Scientist: The target is a manganese-dependent DtxR-family transcriptional regulator from Lactobacillales: MTPIQEKYLLAIEQISFQNEIVKNSQIASFLNVKPSSVTEMVERLSANGMVNCVAYKGIVLTDKGNRELEIVKKRWQIMTNFLKNQLDCSEIEIENIMEEFIQIKNPVFLKKLNSHIKNTNVAY

The starting binder is a nanobody: EVQLVESGGGLVQAGGSLRLSCAASGFDFIISFLLWYRQAPGKQRVVVASINVLGMTQYPDSVKGRFTISRDNAKNTVYLQMNSLKPEDTAVYYCAKKAGGSPSDLHWGQGTQVTVSS

Predicted complex (target, then binder):
Amino acid sequence: MTPIQEKYLLAIEQISFQNEIVKNSQIASFLNVKPSSVTEMVERLSANGMVNCVAYKGIVLTDKGNRELEIVKKRWQIMTNFLKNQLDCSEIEIENIMEEFIQIKNPVFLKKLNSHIKNTNVAY
Amino acid sequence: EVQLVESGGGLVQAGGSLRLSCAASGFDFIISFLLWYRQAPGKQRVVVASINVLGMTQYPDSVKGRFTISRDNAKNTVYLQMNSLKPEDTAVYYCAKKAGGSPSDLHWGQGTQVTVSS
Repeated sequence: MTPIQEKYLLAIEQISFQNEIVKNSQIASFLNVKPSSVTEMVERLSANGMVNCVAYKGIVLTDKGNRELEIVKKRWQIMTNFLKNQLDCSEIEIENIMEEFIQIKNPVFLKKLNSHIKNTNVAY
Repeated sequence: EVQLVESGGGLVQAGGSLRLSCAASGFDFIISFLLWYRQAPGKQRVVVASINVLGMTQYPDSVKGRFTISRDNAKNTVYLQMNSLKPEDTAVYYCAKKAGGSPSDLHWGQGTQVTVSS
């Protein structure tokens, strides 16, 4: 999945705490994007089995979507934490760097990065 | 053992402000999705604020612009700043964290009472 697809899954999860069935208009408002962009992305996520369309109501995450979302959350959290707390990046710098950095999905790298963060934080 | 302990509730006059705190332990706070719910007498618990692992926030229209969720990862604490309080904000407020894949799979605190007098 692309980084933008991952942001959509995170948005859908967060909106689902208010409404279990999520509408495209809610996604557009949450992400501050055009409705046509949401329509295209929801179609891609549906084709990948991440969401199901509920006729006339909206969308819901599938079991596959929820499992993928847990992997996504951990990767984004580890990398954002590193940039913010180890490298002292600003929010703007994090946004720019994450476009490339988040594409690193190697589990050995992620495990070592997470371990490095935890070992450095123990000094406090 | 997951623990969420709310504090900062009390009695406040309409138009006033109150800040709730939720001290968290027994889980990895930094990677957790955190929420505030409230339950008015005779009503269901409803979400009033959430903050995801990326720091993105969401609020229902009834509190948007008045309530602000924040987190302090160094103190393992999530906050709810409530401004311009109204009598209809009277409820028990609960801190919660996501436990599983379903929105209903939550770990709950014990709650703190907020009472807004007219």

Numbering each chain sequentially, how does the binder sit?

Colleague: Against the target's helices. Its CDR1 touches target Glu13, Gln14, Phe17 and Gln77. CDR2 hydrogen-bonds to target Gln14 and meets Leu10, Phe30 and Trp76, while CDR3 lies against target Phe17. These structures are computed, and every binding outcome comes from a predicted interface, not a measurement.

Scientist: What verdict would you give the binder substitution p.Leu54Glu?

Colleague: Very unfavourable; predicted binding drops sharply. In CDR2, Leu54 rests against target Leu10 and Trp76, whereas the mutant cannot be placed reliably. That hydrophobic patch probably tolerates a charge poorly.

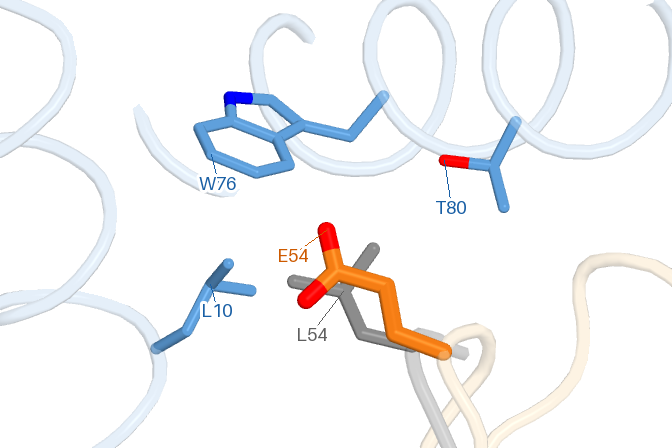
Binder p.Leu54Glu is overlaid on the earlier pose, old side chain gray and new orange, with target Leu10, Trp76 and Thr80 blue. The close-ups each come from a single predicted structure, whose polar contacts are dashed; some don't hold up in repeat predictions, and the text doesn't count them.

Scientist: Is binding diminished in the p.Ser50Thr + p.Leu54Trp + p.Pro103Val mutant?

Colleague: Yes, it is predicted to be. Besides Leu54, this changes CDR2's Ser50, which hydrogen-bonds to target Gln14, and CDR3's Pro103, which touches target Ser16 and Phe17. Crowding is plausible, but the pose is uncertain and no substitution can be singled out.

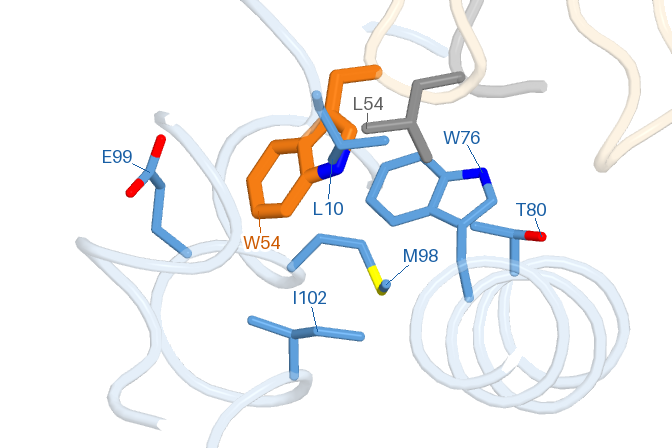
Binder p.Leu54Trp is shown with target Leu10, Trp76 and neighbours.

Scientist: Is the binder improved by p.Asn52Tyr?

Colleague: It appears not; modelled binding worsens. Asn52 in CDR2 hydrogen-bonds to target Gln14. A bulky ring may not fit where the small amide does, though there is no dependable pose to confirm that.

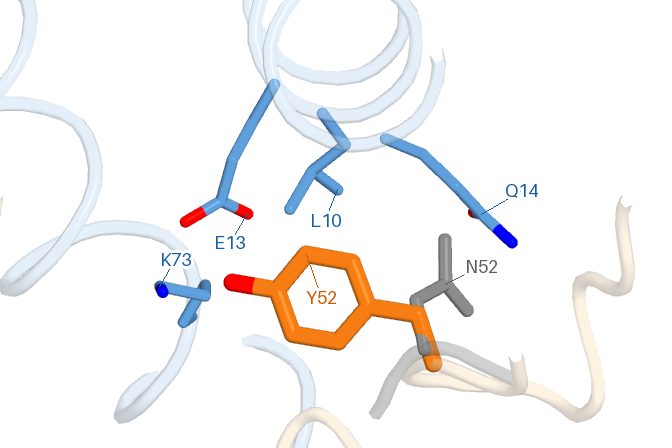
Binder p.Asn52Tyr is overlaid on the earlier pose beside target Leu10, Glu13, Gln14 and Lys73.

Scientist: Characterise the outcome of p.Ile51Trp + p.Gly101Leu + p.Leu106Asp.

Colleague: Severely impaired binding is predicted. CDR2's Ile51 and CDR3's Gly101 only graze target Gln14 and Asn66 respectively, while binder Leu106 contacts target Phe17. Added bulk or a charge beside that ring could be responsible, but the mutant's placement is unresolved.

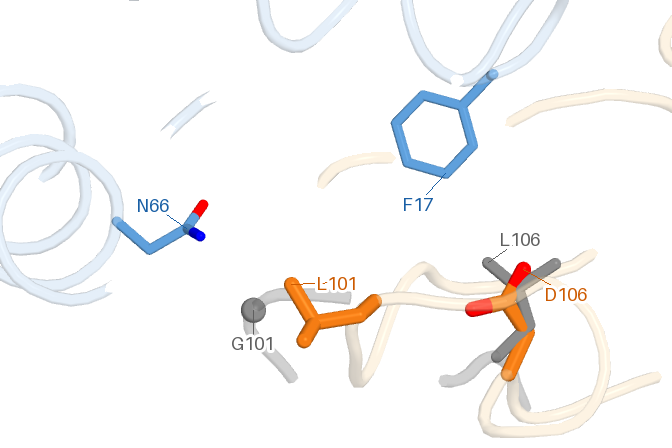
Binder p.Gly101Leu + p.Leu106Asp is overlaid on the earlier pose with target Phe17 and Asn66.

Scientist: Would you expect p.Gly101Asp to loosen the hold?

Colleague: No, the expected hold is about the same. The aspartate approaches the like-charged target Glu70, and binder Pro103 loses target Ser16, apparently at little cost. The starting design remains the incumbent.

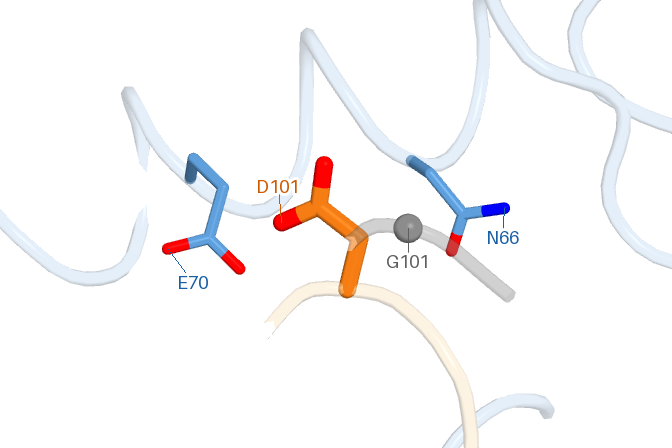
Binder p.Gly101Asp is shown with target Asn66 and Glu70.

Scientist: How does p.Gln58Leu affect the thermodynamic favourability of binding?

Colleague: It rises greatly in the prediction, making this the incumbent. Both side chains at this CDR2 position meet target Gln14, Ile15, Gln18 and Phe30, but leucine probably suits the nonpolar isoleucine and phenylalanine better. Elsewhere, binder Ile30 trades target Gln77 for Thr80, binder Ile31 gains target Trp76 and Thr80, and binder Pro103 loses target Ser16.

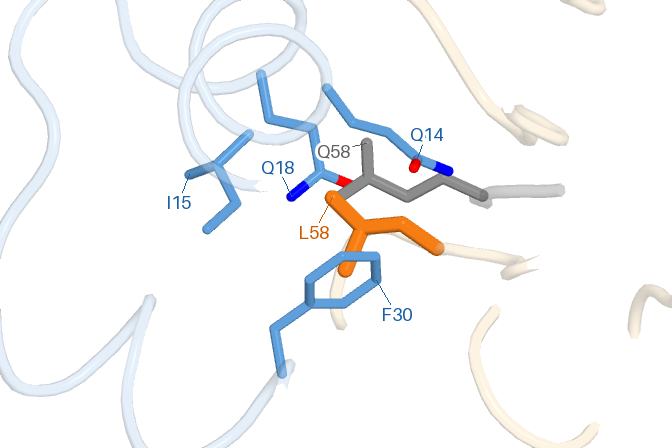
Binder p.Gln58Leu is shown with target Gln14, Ile15, Gln18 and Phe30.

Scientist: What is your verdict on p.Ile30Arg?

Colleague: Neutral; computed binding is flat, so the incumbent stays. In CDR1, arginine keeps isoleucine's contacts with target Thr80 and Lys84 and adds a salt bridge to Glu91. Binder Ile31 loses target Trp76, however, which may offset that.

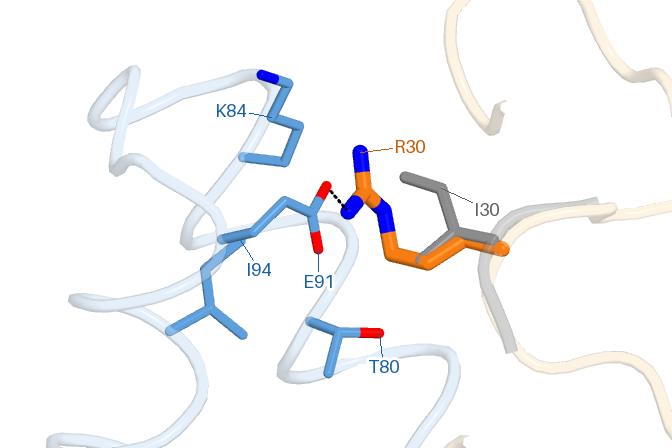
Binder p.Ile30Arg is shown with target Thr80, Lys84, Glu91 and Ile94.

Scientist: Is binding diminished by p.Phe33Leu + p.Val53Leu + p.Leu106Ala?

Colleague: No, predicted binding is enhanced, and this becomes the incumbent. In CDR2, the longer Leu53 keeps target Leu10 and Lys73 and also reaches Trp76. CDR1's Leu33 retains target Gln14 and Phe17 but drops Glu13, binder Ala106 gives up target Phe17, and binder Ile31 loses target Thr80. The added hydrophobic contact may outweigh those losses, but the credit belongs to the set.

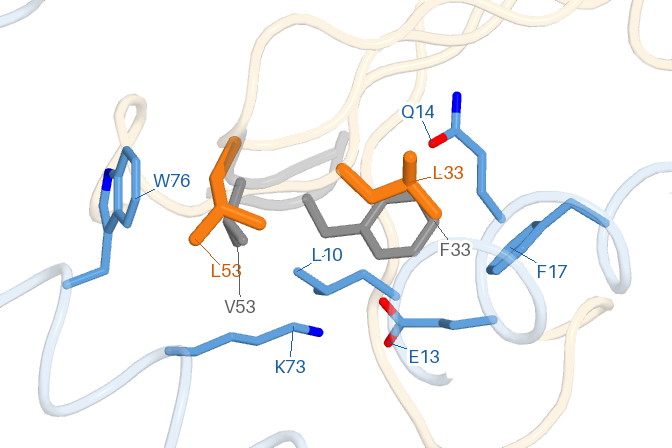
Binder p.Phe33Leu + p.Val53Leu is shown with target Leu10, Gln14, Phe17, Trp76 and neighbours.

Scientist: Is the binder improved by p.Thr57Met + p.Leu58His + p.Lys98Val?

Colleague: It appears not; computed binding worsens. Binder position 57 only brushes the target either way. Binder His58 hydrogen-bonds to target Gln18 but is more polar than leucine, and CDR3's Val98 keeps target Phe17 while losing lysine's salt bridge to Glu13. Either change could matter, even though binder Met56 gains target Ala11.

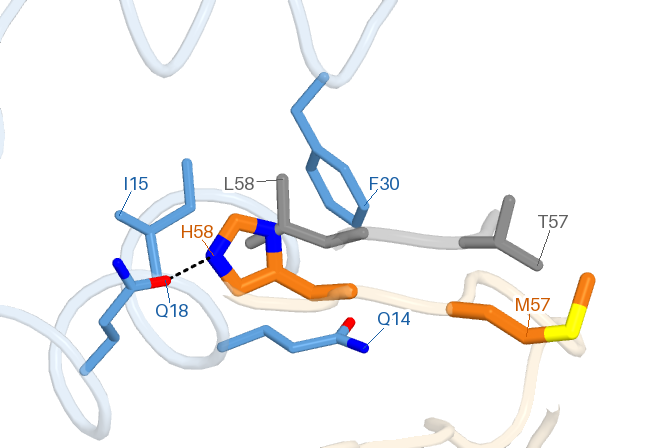
Binder p.Thr57Met + p.Leu58His is shown with target Gln14, Ile15, Gln18 and Phe30.

Scientist: Characterise the outcome of p.Pro103Glu.

Colleague: Essentially unchanged binding is predicted. Proline lies against target Ser16 and Phe17, while glutamate finds no lasting partner, so those CDR3 contacts seem dispensable. The incumbent stays.

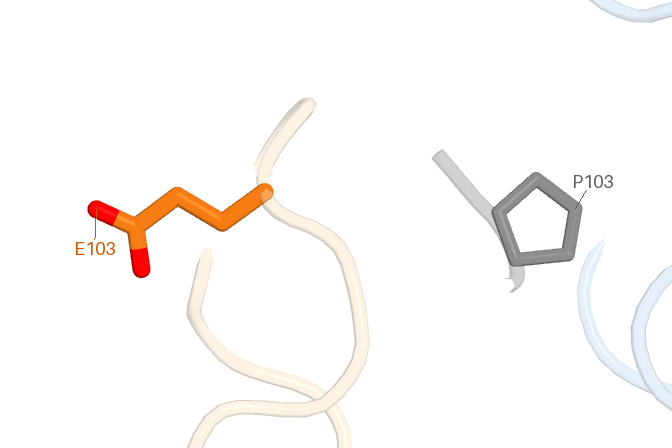
Binder p.Pro103Glu is shown with the old binder overlaid on the new pose and no target residue close enough to draw.

Scientist: Would you expect p.Ile30Arg to loosen this incumbent's hold?

Colleague: No, it tightens the modelled hold and is carried forward. Here Ile30 only skims target Trp76 and Thr80. Arginine lies against target Thr80 and Ile94 and forms a salt bridge with Glu91, despite the nearby positive Lys84. This time it replaces less packing and no contact disappears elsewhere, which may explain the different outcome.

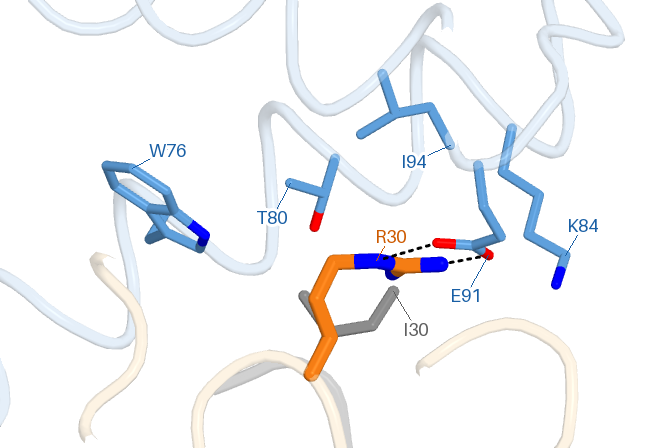
Binder p.Ile30Arg is shown with target Trp76, Thr80, Lys84, Glu91 and Ile94.

Scientist: How is the favourability of binding affected by p.Leu53Phe + p.Leu54Phe + p.Lys98Ile?

Colleague: It is predicted to go down. Both CDR2 rings keep target Trp76 but leave Leu10, with Phe53 reaching target Thr80 and Met98, and Phe54 target Ile102. Binder Ser50 loses its packing and backbone hydrogen bond with target Gln14, and binder Met56 loses target Lys7. The rings may displace the loop, though binder Ile98 also forfeits the bridge to target Glu13.

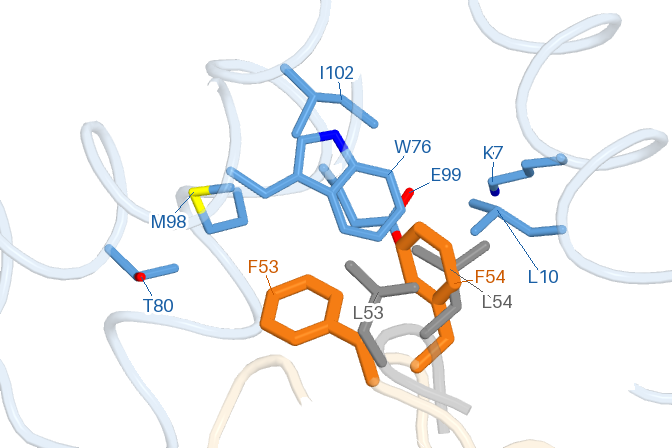
Binder p.Leu53Phe + p.Leu54Phe is shown with target Leu10, Trp76, Met98, Ile102 and neighbours.

Scientist: What verdict would you give p.Lys98Ala?

Colleague: Neutral; predicted binding is level, and the incumbent keeps lysine. Alanine still touches target Phe17, and losing the bridge to Glu13 may be balanced by relieving repulsion from target Lys73. So that lost bridge alone probably does not explain the setbacks in the mutants carrying Val98 or Ile98.

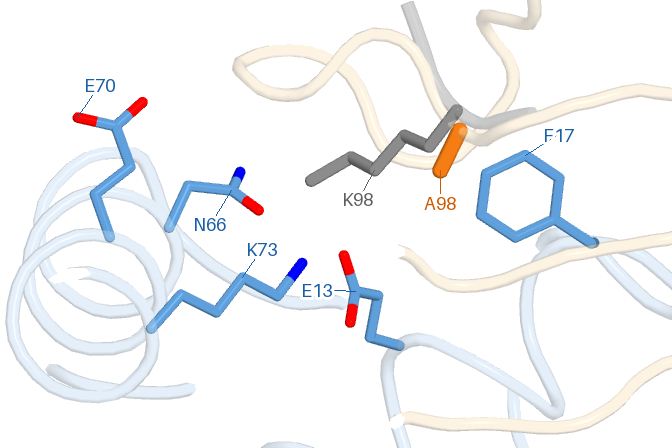
Binder p.Lys98Ala is shown with target Glu13, Phe17, Lys73 and neighbours.

Scientist: Is binding diminished in the p.Leu58Glu mutant?

Colleague: Yes, in the prediction it is. Glutamate still meets target Ile15, Gln18 and Phe30 but loses Gln14, and binder Met56 loses target Leu31. Together with glutamine and the histidine-bearing mutant, this suggests the site prefers a nonpolar side chain.

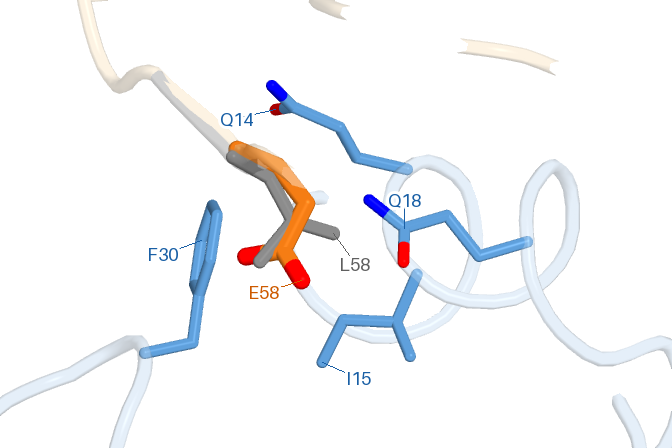
Binder p.Leu58Glu is shown with target Gln14, Ile15, Gln18 and Phe30.

Scientist: Is the binder improved by p.Ile31Val?

Colleague: It appears not; computed binding hardly changes. Either CDR1 side chain reaches target Lys73, Trp76 and Gln77, so isoleucine's extra carbon seems unimportant. The incumbent stays.

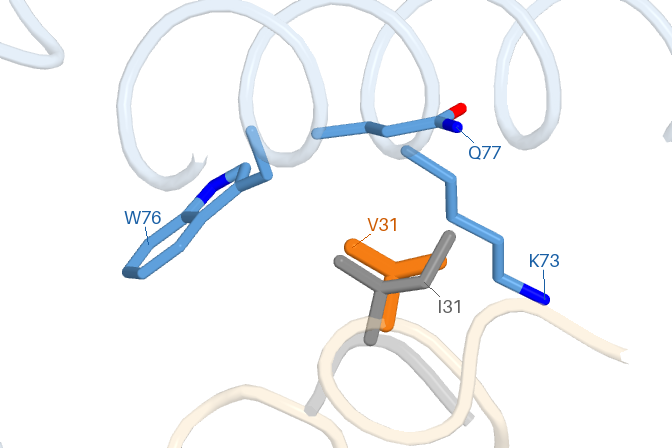
Binder p.Ile31Val is shown with target Lys73, Trp76 and Gln77.

Scientist: Which design ranks best overall?

Colleague: The one carrying p.Ile30Arg + p.Phe33Leu + p.Val53Leu + p.Gln58Leu + p.Leu106Ala. Its interface is confidently modelled, and its predicted binding is far better than the start's. Its sequence is: EVQLVESGGGLVQAGGSLRLSCAASGFDFRISLLLWYRQAPGKQRVVVASINLLGMTLYPDSVKGRFTISRDNAKNTVYLQMNSLKPEDTAVYYCAKKAGGSPSDAHWGQGTQVTVSS

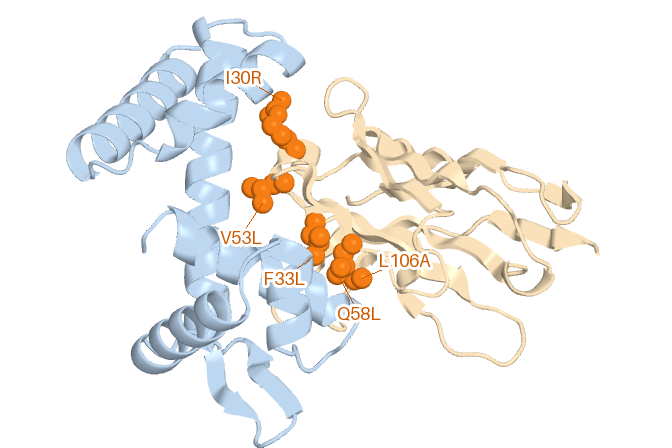
The final complex shows the target in pale blue and the binder in pale orange, with side chains differing from the start as orange spheres.

Scientist: What does this target want from a binder?

Colleague: The predictions most clearly favour leucine at binder position 58, against target Ile15 and Phe30. They also favour medium-sized aliphatic residues at binder positions 53 and 54, against target Leu10 and Trp76, and small hydrogen-bonding residues at 50 and 52, facing target Gln14. The evidence for 50 and 53 comes only from combined substitutions, as does that for binder Leu33, which helps cover target Phe17. Arginine at binder position 30 can pair with target Glu91, though its benefit depends on the surrounding sequence. Binder positions 31, 98, 101 and 103 each tolerate some change. The predictions argue against negative charge at binder positions 54 and 58, and suggest caution with bulky aromatics from 51 through 54.